Student: The target is a suppressor of fused domain protein from Pseudoclavibacter alba: MSETHETASRLEQYLDYLDELVGDAESGEDRVGSTMKGVPDVLAIDYEDAPEEGLMIGFTYGLSLVTHEDWTKARPELCICVESDDPVWALRIAELAERERGISGFEYGEVFELDDPIAPDTDMDGFFVANPIVMDEPLAIVEVGEDLPIRILGVYPVYASERDYIDEYGVEAFWELDWDPYDPKRSPAI

The starting minibinder is: MSERERRREAAEAILEHLADLYRELRELYKKMLEGEPTKDERREWRVLLAKASNIAAYFYNKYV

This is the structural model for those sequences.
Amino acid sequence: MSETHETASRLEQYLDYLDELVGDAESGEDRVGSTMKGVPDVLAIDYEDAPEEGLMIGFTYGLSLVTHEDWTKARPELCICVESDDPVWALRIAELAERERGISGFEYGEVFELDDPIAPDTDMDGFFVANPIVMDEPLAIVEVGEDLPIRILGVYPVYASERDYIDEYGVEAFWELDWDPYDPKRSPAI
Amino acid sequence: MSERERRREAAEAILEHLADLYRELRELYKKMLEGEPTKDERREWRVLLAKASNIAAYFYNKYV
């Protein structure tokens, strides 16, 4: 029996789940080169005009290909949803995943600073981890064969002032402020 | 104030915020029943739902 001809690969199972979740949307892929020997590149997967016209959804595949001491029941992948037609948002979360895999546990409320703004027309230069806003079940587990399932985590773009606020007052306090998580051109909430 | 009292007050404040968000969602839903939702109503719904979902998850992870 060929181990690969009769069963969907881990990646194929993940992509099948994403396609079912998102529905009929145009999709694209890009890759972030791996810096870890023997570990594949991280894929950036984007869906256009999803979940509705004017939005895009980005997902990663590659964060879950490494281990971390905190990942005992599932391994993470990331997602983002913003009002944009630019696949760069999917690429940026894939770059974050590649940079941090094997280092960060991606805990709820964890904050990341980037070297540069996420996209050309924003000053937001970081992300924080929370529940994905495109999922009906924010704690949903994606079954991917014989390995630990994948848990999709949401990442949200933020300004430096907002990272400082989250660090000082907590992520719940930040959710209480008046800001739009879908708007990549929003003003800082603080 | 004791640490136990501080923790209890924080939990109650989060639950009160969740109650307010669900009240807003319910009022928006009533408006949406009057016809097909507008683009602005869909956006407002998505924003409120994202906030409520994340605050509820935060509460569970911290207090349950």

Tutor: Every structure and effect discussed here is computed by a prediction model rather than measured.

Student: On the binder's second helix, Asn54 hydrogen-bonds to the target's Tyr108 and Asn131, while Tyr58 packs against its Tyr108, Val171 and Glu172. Do N54F and Y58H together help or hurt?

Tutor: They are predicted to hurt, and the mutant has no reliable placement. Phenylalanine cannot make asparagine's side-chain hydrogen bonds, which may matter, but either replacement could be responsible.

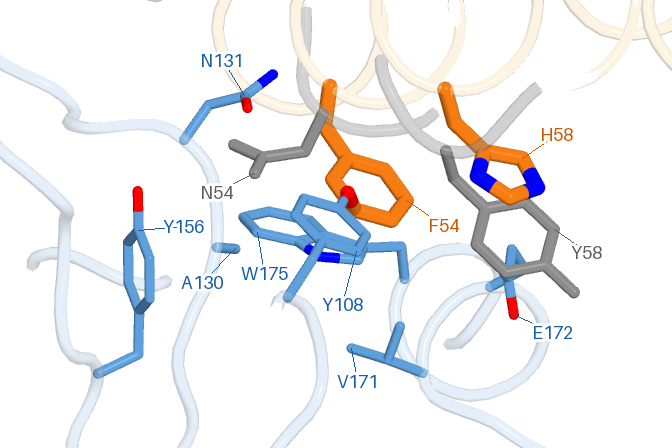
N54F and Y58H near the target's Tyr108, Asn131 and Glu172, with old side chains gray, new ones orange and target residues blue. Only one of the repeated predictions is pictured each time, with dashes for its possible hydrogen bonds; the text goes by what most predictions agree on, which may be fewer bonds.

Student: The binder's Ile14, on the first helix, touches the target's Glu172, and its Arg46, on the second, forms salt bridges with Glu52 and Glu83. With I14K and R46P, which way would binding move?

Tutor: Downward, the prediction says, with no convincing docked arrangement. Proline removes the charge and tends to disrupt helices, though I14K may contribute.

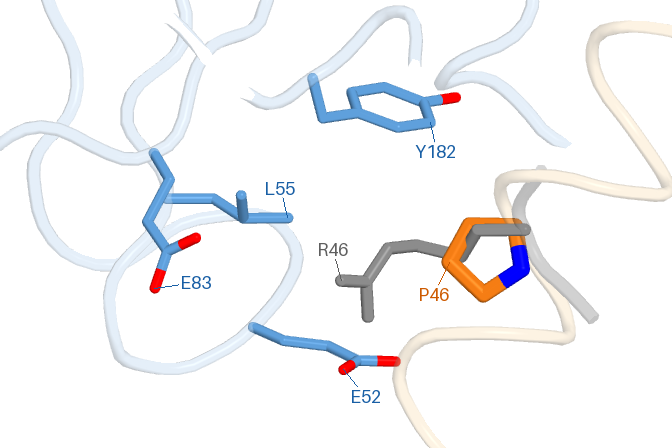
R46P beside the target's Glu52, Leu55, Glu83 and Tyr182.

Student: His17 rests against the target's Glu176, and Arg42 pairs with its Glu52. Do H17N and R42Y weaken binding?

Tutor: No, predicted binding looks unaffected. Asn17 hydrogen-bonds to Glu176, while Tyr42 only grazes Glu52. The lost salt bridge may be dispensable, or offset by the new bond. We keep the starting design.

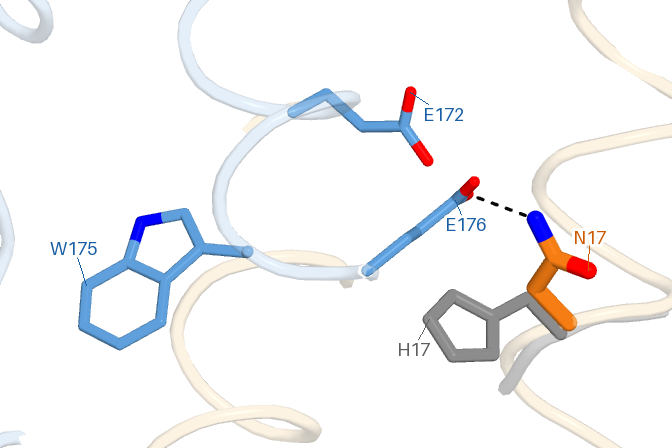
H17N beside the target's Glu172, Trp175 and Glu176.

Student: Do E41L and Y58F help or hurt? The binder's Glu41 has no lasting target contact, and Tyr58 lies against the target's Tyr108, Val171 and Glu172.

Tutor: Neither, by the prediction, so both are dropped. Leu41 stays off the interface, and Phe58 still meets Tyr108 and Glu172, suggesting the ring matters more than the hydroxyl.

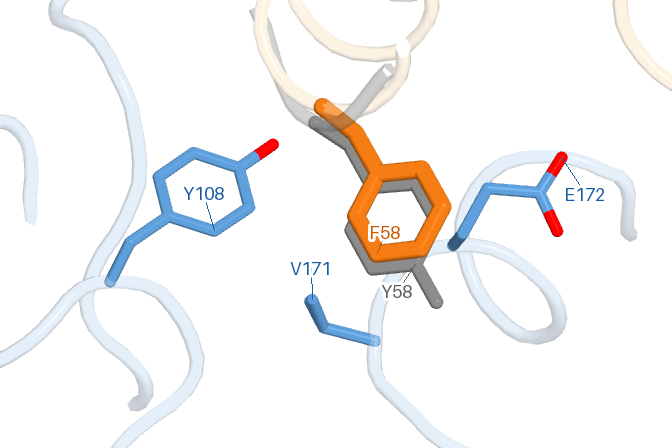
Y58F beside the target's Tyr108, Val171 and Glu172.

Student: Ala57 just brushes the target's Asn131. If the running best acquires A57M, where does binding go?

Tutor: Probably nowhere; the prediction stays flat. Methionine packs against Asn131, but covering this polar residue apparently adds little. Alanine stays.

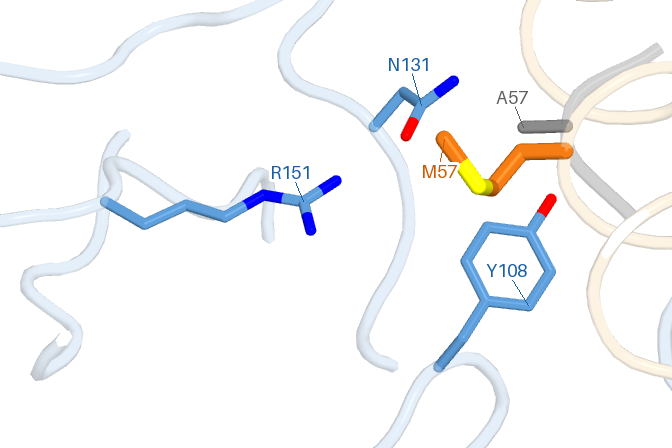
A57M near the target's Tyr108, Asn131 and Arg151.

Student: Do E41Q and N54Q weaken binding? Glu41 is off the interface, while Asn54 bonds to the target's Tyr108 and Asn131 backbone and packs on Trp175.

Tutor: No, they are predicted to strengthen it, making this the running best. Gln54 gives up Tyr108, keeps Asn131 and Trp175, and hydrogen-bonds to the target's Tyr156. Its longer reach is a plausible reason, although Gln41, still without contacts, could share the credit.

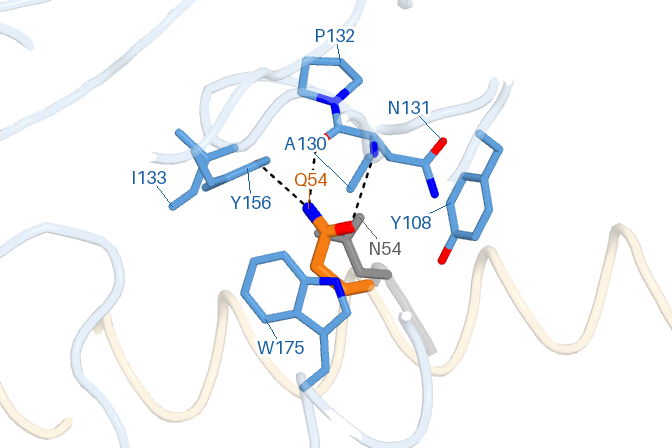
N54Q among the target's Tyr108, Asn131, Tyr156 and Trp175.

Student: Arg42 now only skims the target's Glu52, and Lys51 hydrogen-bonds to the backbone of its Leu177 and Trp179. Do R42D and K51A help or hurt?

Tutor: They hurt in the model. Ala51 loses those bonds and scarcely reaches Trp175, while Asp42 makes no lasting contact. Losing lysine's grip on the loop may be costly, as may adding negative charge near an acidic surface.

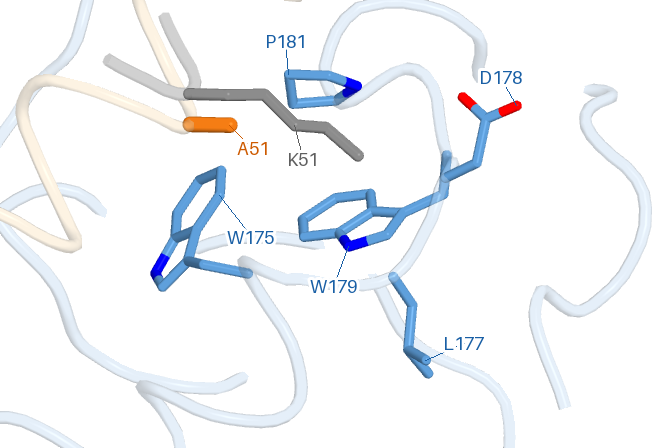
K51A beside the target's Trp175, Leu177 and Trp179.

Student: Arg46 pairs with the target's Glu52 and Glu83 and lies against Leu55 and Tyr182. Which direction would R46Y take binding?

Tutor: Downward, most likely. Tyrosine hydrogen-bonds to Glu52 and still meets Tyr182, but the salt bridges disappear. This lone replacement suggests that the acidic patch prefers a positive charge.

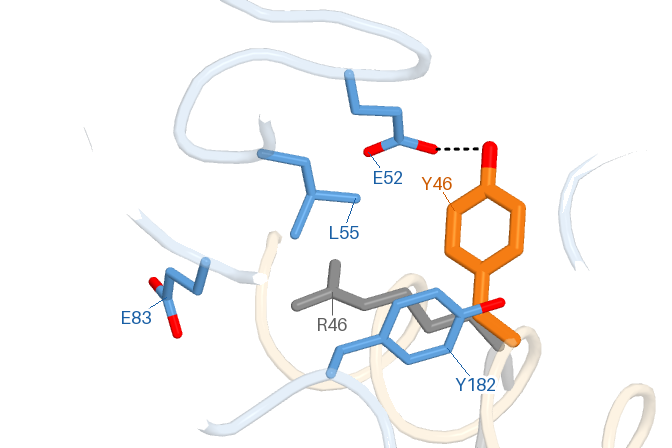
R46Y beside the target's Glu52, Leu55, Glu83 and Tyr182.

Student: Val47 sits against the target's Asp180 and Pro181, and Lys51 holds the neighboring backbone. Do V47A and K51S weaken binding?

Tutor: Yes, the predicted loss is large, and the binder finds no dependable position. Shortening both side chains probably loosens its hold on that loop, though their shares cannot be separated.

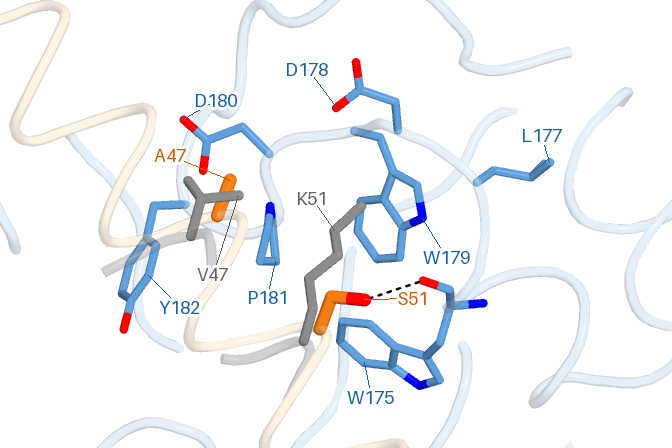
V47A and K51S by the target's Leu177, Trp179, Asp180 and Pro181.

Student: Ala50 hardly reaches the target's Ile133, Pro181 and Tyr182, while Lys51 bonds to its Leu177 and Trp179. Do A50V and K51Y help or hurt?

Tutor: The prediction is that they hurt. Val50 packs against Ile133, Trp175, Pro181 and Tyr182. Tyr51 keeps a backbone bond to Trp179 but loses Leu177. The extra packing may not repay losing lysine's charged tip, or valine may itself fit poorly.

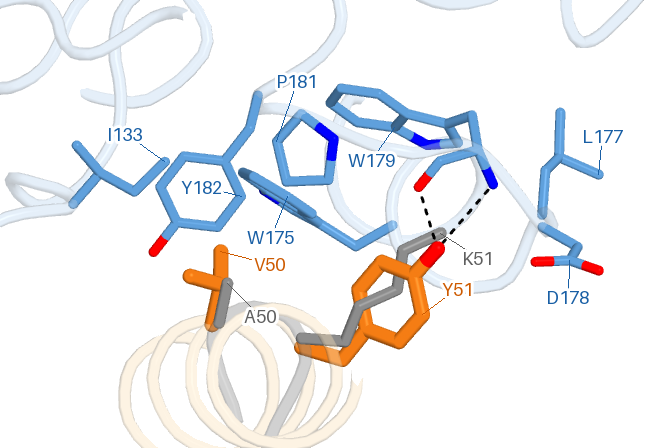
A50V and K51Y among the target's Ile133, Trp175, Trp179 and Tyr182.

Student: Suppose the running best acquires only A50M, at that same lightly touching alanine. Where would binding move?

Tutor: Upward, the model expects, and we carry it forward. Met50 nestles among the target's Ile133, Tyr156, Trp175 and Tyr182. Its long, flexible side chain seems to fill a hydrophobic pocket that alanine leaves mostly empty.

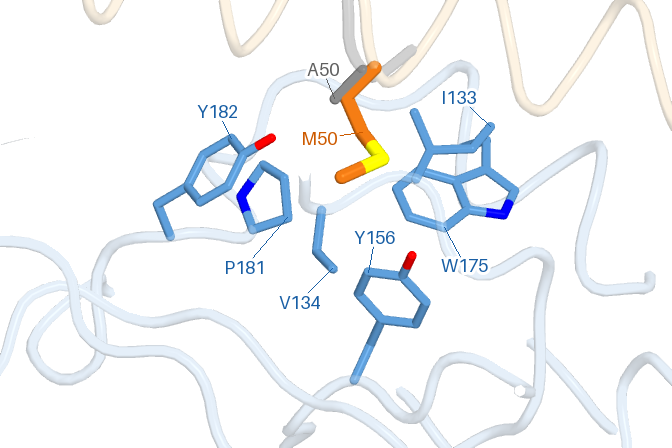
A50M among the target's Ile133, Tyr156, Trp175 and Tyr182.

Student: Val47 now contacts the target's Asp180, Pro181 and Tyr182. Does V47F weaken binding?

Tutor: Yes, sharply in the prediction, leaving no trustworthy complex. Valine already lies close to the loop, so a bulky ring probably lacks room.

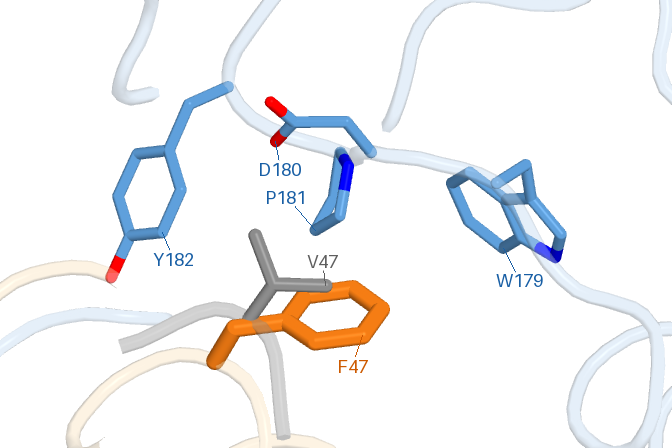
V47F beside the target's Asp180, Pro181 and Tyr182.

Student: Arg42 currently has no stable partner, and Met50 occupies the target's pocket. Do R42K and M50I help or hurt?

Tutor: They are expected to hurt. Lys42 also lacks a partner, and Ile50 keeps only Ile133, losing the aromatic residues. Shorter, branched isoleucine probably cannot reach as deep, though the mutant does not isolate it.

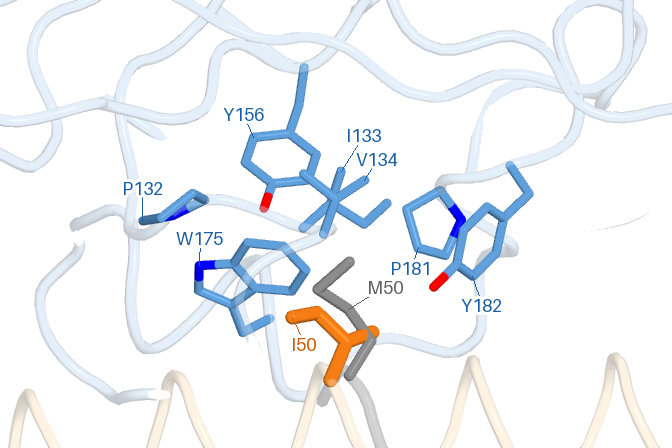
M50I among the target's Ile133, Tyr156, Trp175 and Tyr182.

Student: Lys51 bonds to the target's loop backbone, and Gln54 to its Asn131 and Tyr156. With K51N and Q54W, which way does binding go?

Tutor: Steeply downward in the prediction, with no credible binding arrangement. Asparagine may be too short for the loop, and tryptophan too large for glutamine's site.

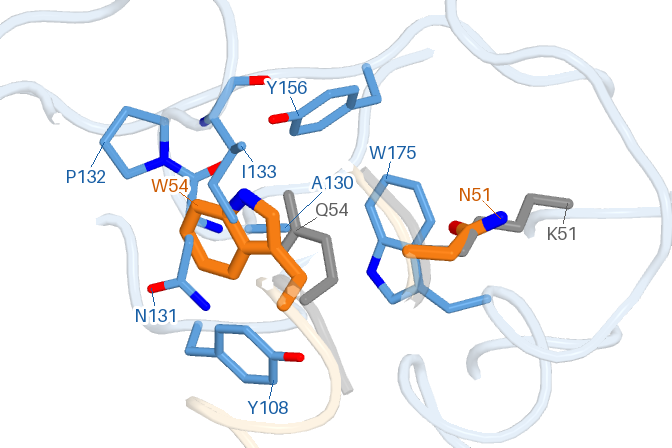
K51N and Q54W, with the mutant laid onto the earlier design's pose, near the target's Asn131, Tyr156 and Trp175.

Student: Tyr58 lies against the target's Tyr108 and Glu172, and Lys62 has no regular contact. Do Y58F and K62T weaken binding?

Tutor: No, modelled binding strengthens, and both join the running best. Phe58 keeps the same partners, Thr62 has none, and the binder's Ile55 gains contact with Glu172. These contacts do not clearly explain the gain, and Y58F appeared earlier in a neutral pair, so neither replacement earns sole credit.

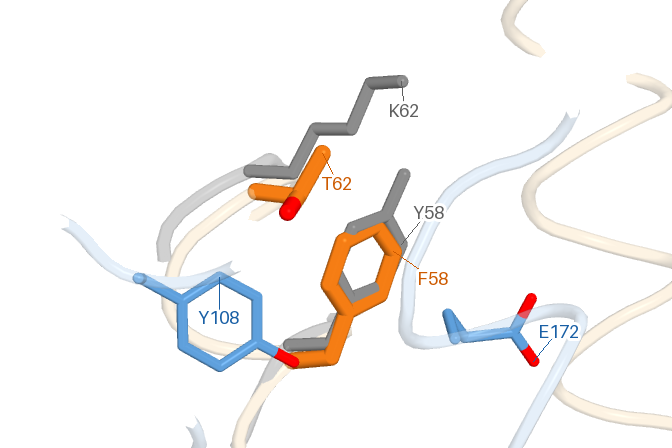
Y58F and K62T, with the target's Tyr108 and Glu172.

Student: On the first helix, Ile14 touches the target's Glu172, while Tyr22 makes no steady target contact. Do I14T and Y22G help or hurt?

Tutor: They hurt predicted binding badly. Thr14 only grazes Glu172, and the binder's Ile55 loses the target's Glu176. Such small contact changes hardly explain the drop; glycine may destabilize the helix, and both replacements may thin the binder's own packing.

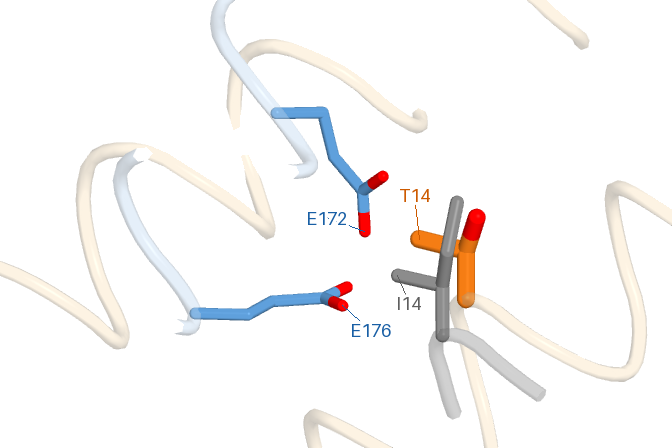
I14T beside the target's Glu172 and Glu176.

Student: His17 still rests on the target's Glu176. Where would H17Y move binding?

Tutor: Probably nowhere, with the prediction about level. Tyr17 adds a hydrogen bond to Glu176's backbone, while the binder's Lys51 and Ile55 lose some packing. The position seems tolerant, and histidine stays.

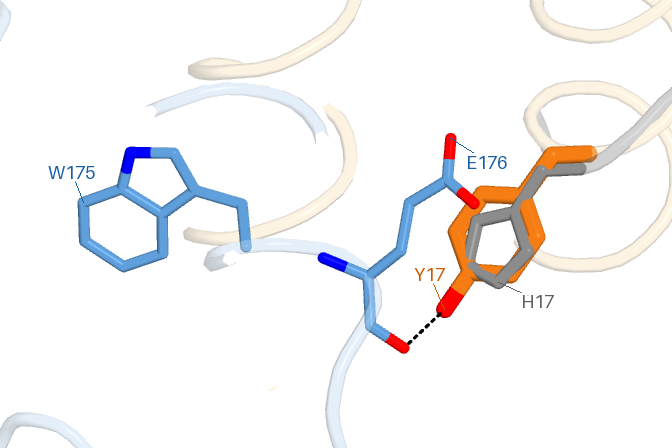
H17Y beside the target's Trp175 and Glu176.

Student: Arg42 skims the target's Glu52, and Arg46 now forms salt bridges with Glu52 and Asp136. Do R42N and R46Y weaken binding?

Tutor: Yes, the computed drop is large. Asn42 remains marginal, and Tyr46 lies against Glu52 and Tyr182 without salt bridges. That agrees with R46Y alone, though removing another positive charge may add to the loss.

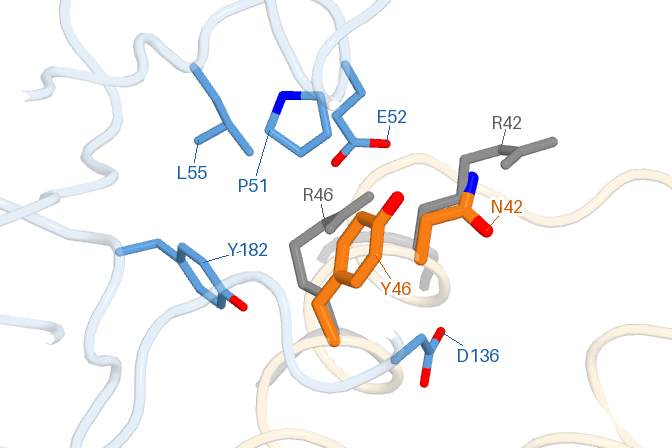
R42N and R46Y near the target's Glu52, Asp136 and Tyr182.

Student: Which design is best overall?

Tutor: The one carrying E41Q, A50M, N54Q, Y58F and K62T. It is predicted to bind far better than the start, with a confidently modelled interface.

Its sequence is: MSERERRREAAEAILEHLADLYRELRELYKKMLEGEPTKDQRREWRVLLMKASQIAAFFYNTYV

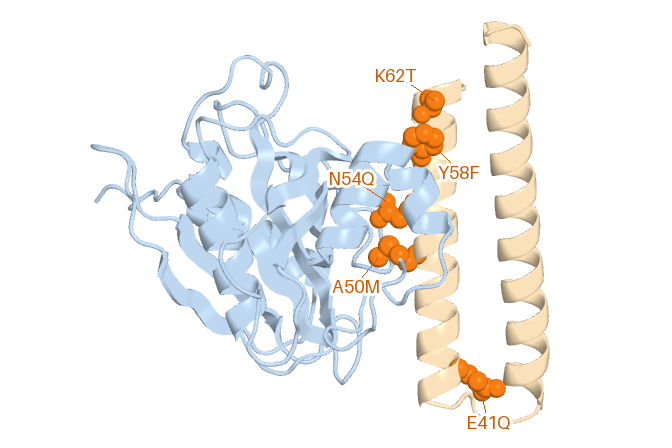
The final complex, with the target pale blue, the binder pale orange and side chains that differ from the start as orange spheres.

Student: What does this target want from a binder?

Tutor: The predictions favor an interface carried mainly by the second helix. At one end, the binder's Arg46 supplies positive charge to the target's Glu52 and Asp136, and Arg43, never varied, pairs with Glu83 and Asp180. Position 47 suits compact valine against Pro181, and position 50 suits long, flexible methionine among Ile133, Tyr156, Trp175 and Tyr182.

On evidence from paired replacements, the predictions also favor lysine at 51 for the target's Leu177 and Trp179 backbone, glutamine at 54 for Asn131 and Tyr156, and phenylalanine or tyrosine at 58 against Tyr108. Binder positions 17 and 57 look more forgiving.

They argue against losing the charge at 46 or placing a bulky ring at 47 and, less directly, against replacing Lys51, putting aromatics at 54, or introducing proline or glycine within the helices.